# Side-chain replacements in a nanobody against a TusA-related sulfurtransferase

The target was a TusA-related sulfurtransferase from Bacillota, or possibly one domain of it: MTKQEFLKKIDTDKLNIGEYIIILDKLSDAPLVLGCVYDQGVWNVYETRERGGHFIIKKIDNEDEAFDYFYKIVLSQHNRLNN

The starting binder was a nanobody (VHH) of 125 residues: EVQLVESGGGLVQPGGSLRLSCAASGFTVSKSYMYWVRQAPGKGLEWVSEISPESGTTKYPQSVRGRFTISRDNAKNTLYLQMNSLRPEDTAVYYCAKGHYFESDDGSIRIIEVRGQGTLVTVSS

The site combined a helix bearing L7, I10 and D11, a loop from K14 to G18, and a strand from I21 to I23 that led into L24, D25 and K26. The binder approached it mainly through CDR3. Its R110 and I112 formed backbone hydrogen bonds along the target strand, I109 and I111 lay against hydrophobic side chains, and H100 and F102 met the helix. Binder framework residue R115 made a salt bridge with target D25.

Numbering is sequential along each chain and follows no antibody scheme. Every replacement was made in the binder, starting from the best sequence so far, called the working design. All structures and outcomes were computed predictions, and none was confirmed by experiment.

## F102V and I112K

The first variant changed F102, which rested on target L7, I10 and D11, and I112, which touched target I21 and hydrogen-bonded to the backbone of I22 and L24. What the pair produced was far weaker predicted binding, and the starting sequence was retained.

The variant could not be placed reliably on the target, so there were no new contacts to read. Shrinking an aromatic residue or putting a charge beside a hydrophobic strand could each have been costly.

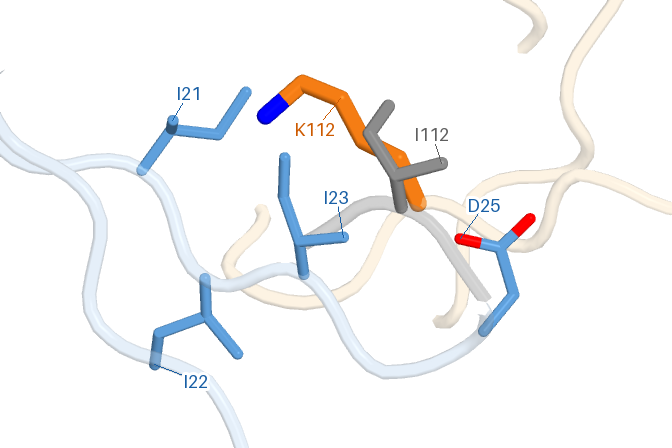
I112K is shown with the variant laid onto the earlier pose, the old side chain in gray, the new one in orange, and target I21, I22, I23 and D25 in blue. Each close-up shows one of several predicted models, with close polar atoms joined by dashes; a bond that most other predictions lack is treated as absent in the text.

## R110L

Binder R110 lay against target I21 and shared a backbone hydrogen bond with I22. The leucine variant was predicted to engage the target more strongly than the working design did, and it took that design's place.

Leucine preserved both interactions. Elsewhere, binder framework residue L45 gained contact with target I21 and A30, and binder I111 reached I10, while binder D106 and I112 stopped packing against N16 and I21, respectively. A compact, uncharged side chain probably suited the hydrophobic surface around I21 and let the framework settle closer.

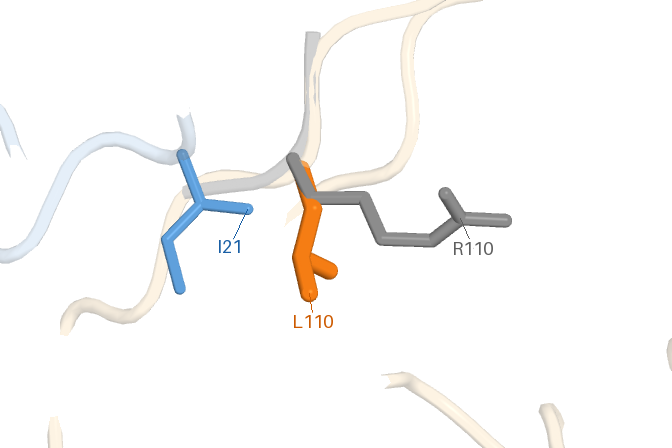
R110L is shown beside target I21.

## F102W

In the new working design, binder F102 contacted target I10 and D11. With tryptophan there, predicted affinity fell sharply, and the replacement was dropped.

The indole touched the same residues, but binder I109 lost its contact with target I22. The larger ring may have disturbed the seating of the rest of the loop.

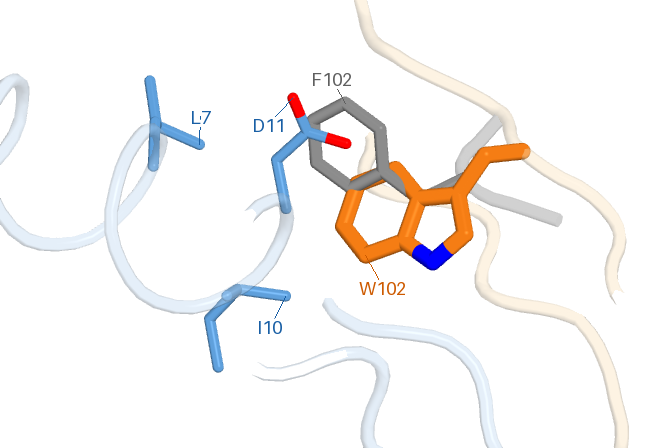
F102W is shown with target L7, I10 and D11.

## S104A

Binder S104 sat against K14 in the target loop. Replacing it with alanine produced weaker modelled binding, so serine stayed.

Alanine still touched K14, and the contacts did not explain the loss. The hydroxyl may have helped this part of CDR3 hold its shape or suited its polar surroundings.

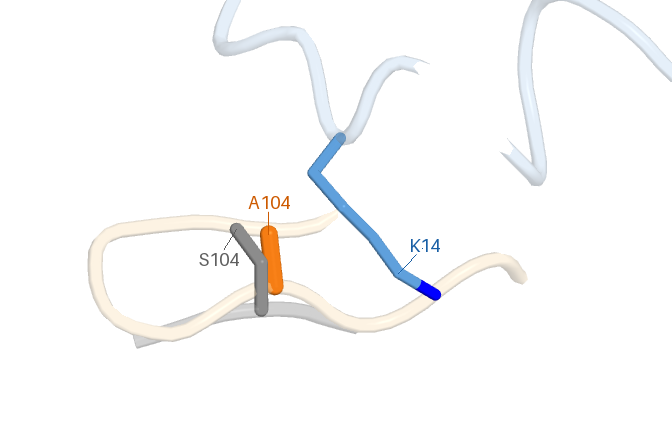
S104A is shown next to target K14.

## F102I and L110I

Isoleucine replaced both F102, which touched target I10 and D11, and L110, which leaned on target I21. This variant was computed to engage the target far less strongly than the working design did and was set aside.

I102 touched I10, D11 and K14. I110 kept the backbone bond to I22 but lost I21, which binder I112 now contacted, and binder R115 lost a hydrogen bond to the backbone of target L27. Branching close to the backbone might have fitted poorly at either position, but this variant could not apportion the blame.

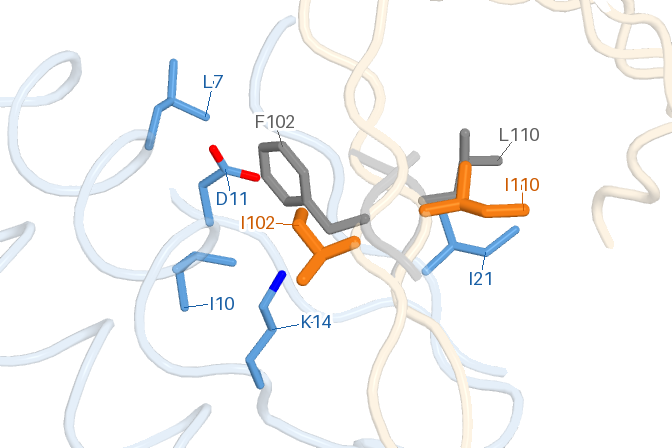
F102I and L110I are shown with target L7, I10, D11, K14 and I21.

## V114N

Binder V114 only grazed target D25. When the binder carried asparagine there, its predicted affinity rose, and V114N joined R110L in the working design.

Asparagine made equally marginal contact with D25. A polar residue may have been comfortable at the rim of the interface, but no change in contacts accounted for the gain.

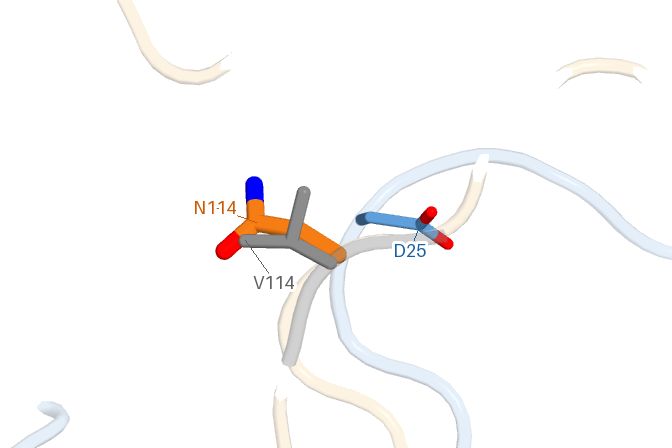
V114N is shown near target D25.

## I111V

Binder I111 sat among target L7, I10, I22 and L24, a hydrophobic cluster between helix and strand. Shortening it to valine left computed binding essentially unaltered, and the working design did not change.

Valine lost I10 and kept the others, while binder F102 regained contact with target L7. The two changes in packing may have offset each other.

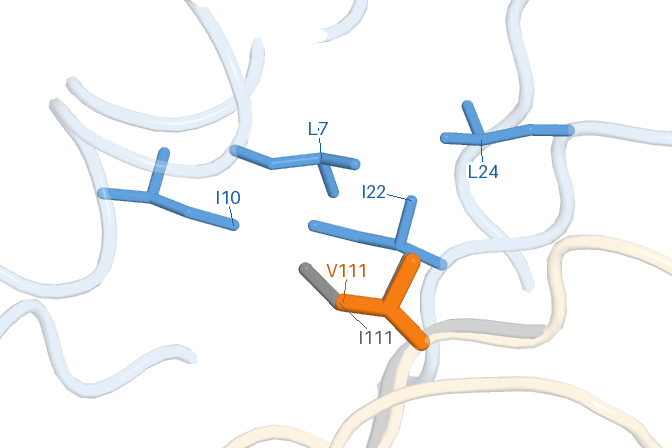
I111V is shown among target L7, I10, I22 and L24.

## Y101R and I111V

The same shortening of I111 within that cluster was next combined with arginine in place of binder Y101, which had no persistent target contact. The double variant was predicted to engage the target more strongly than the working design did, and both replacements were carried forward.

Again V111 gave up target I10 and F102 gained L7, while R101 found no steady partner. Since I111V alone had been neutral on the same background, the gain pointed to Y101R, by itself or together with the valine. An effect on loop conformation or longer-range electrostatics was possible, though the contacts revealed no mechanism.

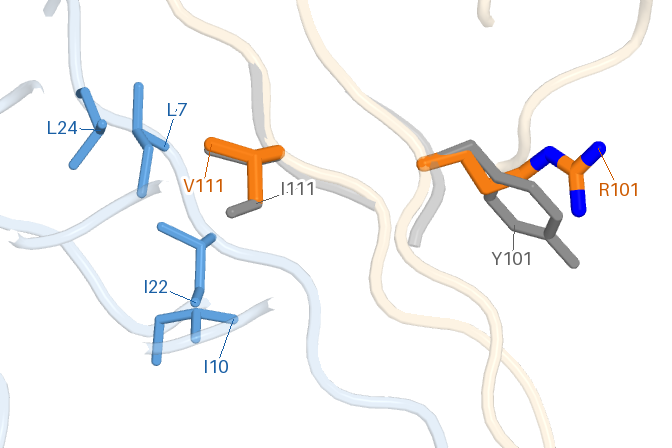
I111V and Y101R are shown with target L7, I10, I22 and L24.

## F102Y

Binder F102 now lay across target L7, I10 and D11. With tyrosine in its place, expected affinity fell, so phenylalanine remained.

Tyrosine held I10 and D11 but lost L7. It adds only a hydroxyl, which suggested that this patch of helix had little tolerance for extra length or polarity at the tip of the ring.

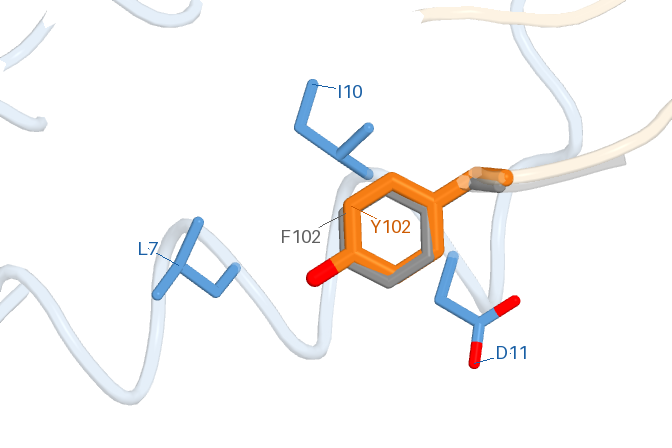
F102Y is shown against target L7, I10 and D11.

## I112M and N114K

Binder I112 touched target I23 and made backbone hydrogen bonds with I22 and L24, while N114 brushed target D25. What methionine and lysine together produced was weaker predicted binding, and neither was kept.

Both new residues reproduced the old contacts, but binder R115 lost its salt bridge with D25. A neighbouring lysine might have perturbed that arginine, or the flexible methionine might have loosened the strand. The two effects were not separated.

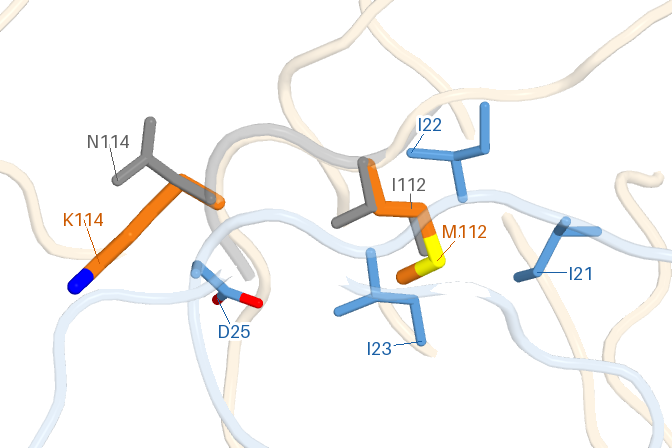
I112M and N114K are shown with target I21, I22, I23 and D25.

## S104P

Proline replaced binder S104, whose partner was still target K14. The variant engaged the target less strongly in the prediction than the working design did, and it was discarded.

Proline touched L15 and N16 as well as K14, so a wider footprint was no guarantee of improvement. Like alanine, it lacked the serine hydroxyl, which may have been their shared problem, and it also restricted the backbone.

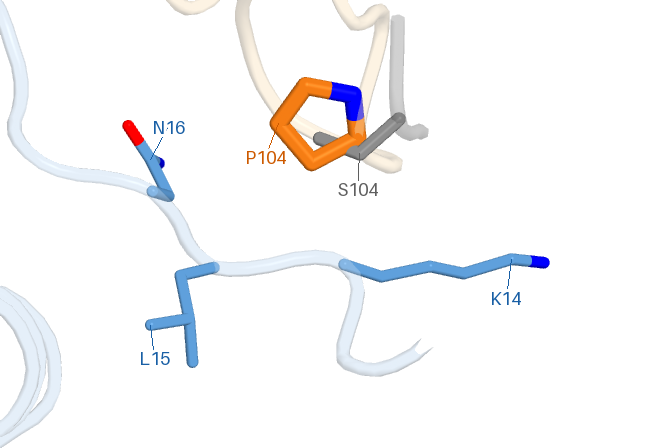
S104P is shown beside target K14, L15 and N16.

## E103Q

Binder E103 made only glancing contact with target K14. When it became glutamine, modelled affinity held about steady, and the working design kept glutamate.

Glutamine skimmed K14 in the same way. Any attraction between the acid and that lysine apparently contributed little.

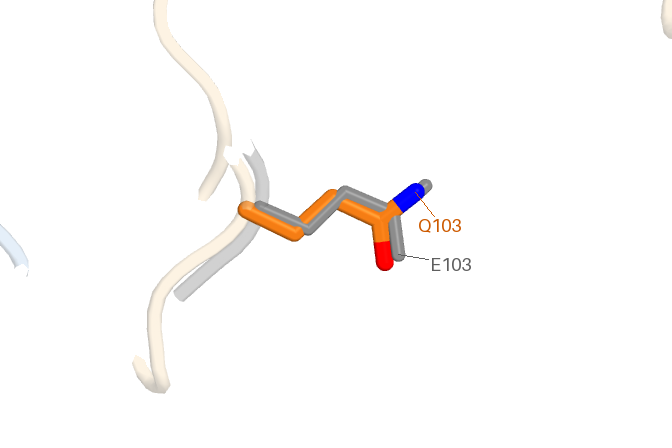
E103Q is shown with no target residue close enough to be drawn.

## S108N

Binder S108 lay just within reach of target G18. Asparagine produced much the same computed binding and was not adopted.

Its contact with G18 remained slight, so the larger polar side chain probably had room without gaining a useful partner.

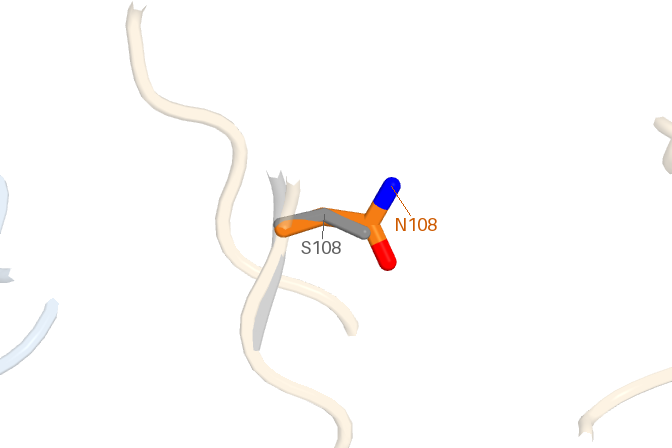
S108N is shown without target residues, none being near enough to draw.

## N114V

This replacement returned binder N114, still at the fringe of target D25, to the original valine. The variant was predicted to engage the target about as strongly as the working design did, so asparagine stayed.

Valine again only brushed D25, and binder R115 gained a hydrogen bond to the backbone of target L27. The earlier advantage of asparagine was no longer evident with Y101R and I111V present, so it may have depended on the surrounding loop sequence.

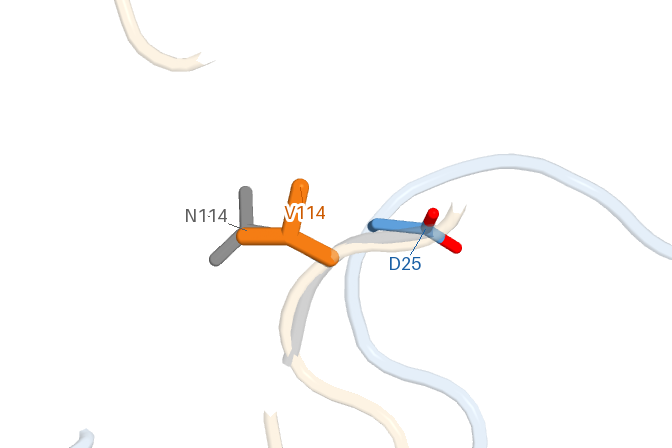
N114V is shown near target D25.

## S32A

Binder S32, in CDR1, had no lasting contact with the target. With alanine there, expected affinity was essentially unchanged, and serine was retained.

Alanine found no partner either, consistent with a position outside the interface.

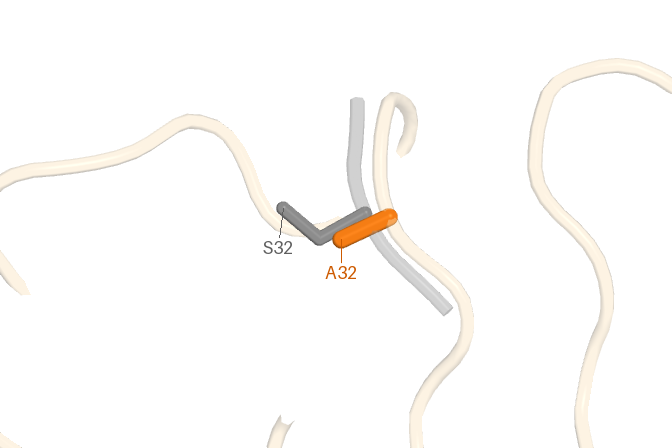
S32A is shown with no target residue within drawing range.

## F102I and E103S

This variant replaced F102, on target L7, I10 and D11, along with E103, at the edge of target K14. The pair produced far weaker modelled binding and was rejected.

I102 kept I10 and D11 but lost L7, while S103 made only faint contact with D11, K14 and L15. Loss of the aromatic ring seemed the likelier cause, although this variant alone could not establish that.

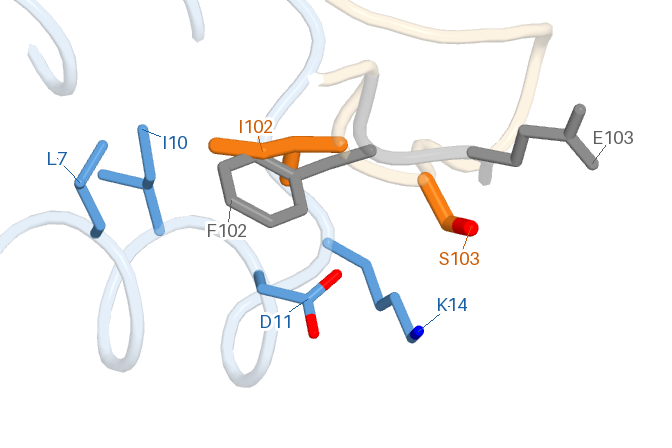
F102I and E103S are shown with target L7, I10, D11 and K14.

## F102I

Isoleucine alone then replaced binder F102 against target L7, I10 and D11. Predicted affinity fell steeply, and the working design stood.

Isoleucine again touched I10 and D11 without reaching L7. This replacement was therefore sufficient for a large loss without E103S. A shorter, branched side chain probably could not cover the helix as the flat phenyl ring did.

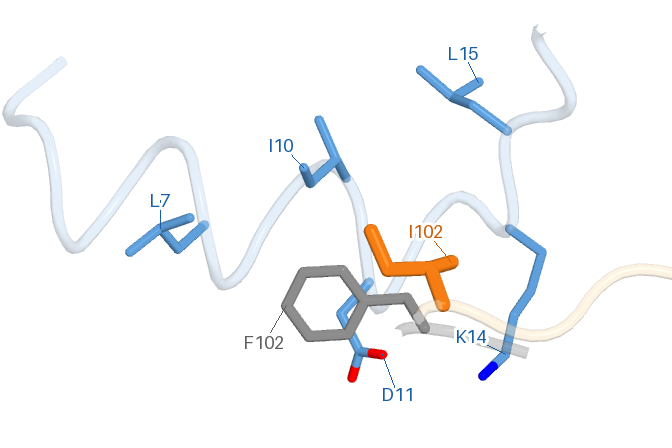
F102I is shown with target L7, I10, D11, K14 and L15.

## The design with Y101R, R110L, I111V and V114N

The best design overall carried these four replacements. Its interface was modelled with confidence, and it was predicted to bind far better than the starting nanobody.

Its sequence was: EVQLVESGGGLVQPGGSLRLSCAASGFTVSKSYMYWVRQAPGKGLEWVSEISPESGTTKYPQSVRGRFTISRDNAKNTLYLQMNSLRPEDTAVYYCAKGHRFESDDGSILVIENRGQGTLVTVSS

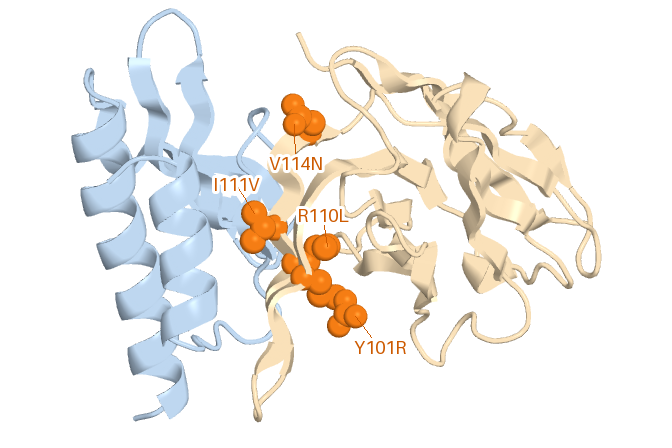
The whole final complex is shown with the target in pale blue, the binder in pale orange and the side chains that differ from the start as orange spheres.

## What the target asked of a binder

The predictions favored a CDR3 that paired with target I22 and L24 through the backbone of binder positions 110 and 112, with hydrophobic side chains along that stretch. Leucine was preferred to arginine at 110, where it shared target I21 with framework L45. Binder I109 covered target L15, I17 and I22, and either isoleucine or valine served at 111 against L7, I22 and L24. At one end, binder I112 lay on target I23 and R115 formed the salt bridge with D25. Both variants that altered 112 fared worse, though each carried a second replacement.

On the helix, where binder H100 and E113 also met target L7, the clearest preference was for phenylalanine at 102. Tyrosine was worse, and tryptophan and isoleucine were far worse, as was the pair containing valine. Serine was favored over alanine and proline at 104. Arginine at 101 helped alongside V111 without a steady contact, asparagine at 114 helped in only one setting, and the single replacements at 32, 103 and 108 made little difference. The predictions thus favored keeping the hydrophobic strand and its salt bridge intact, and avoiding changes to the phenyl ring at 102 or the serine at 104.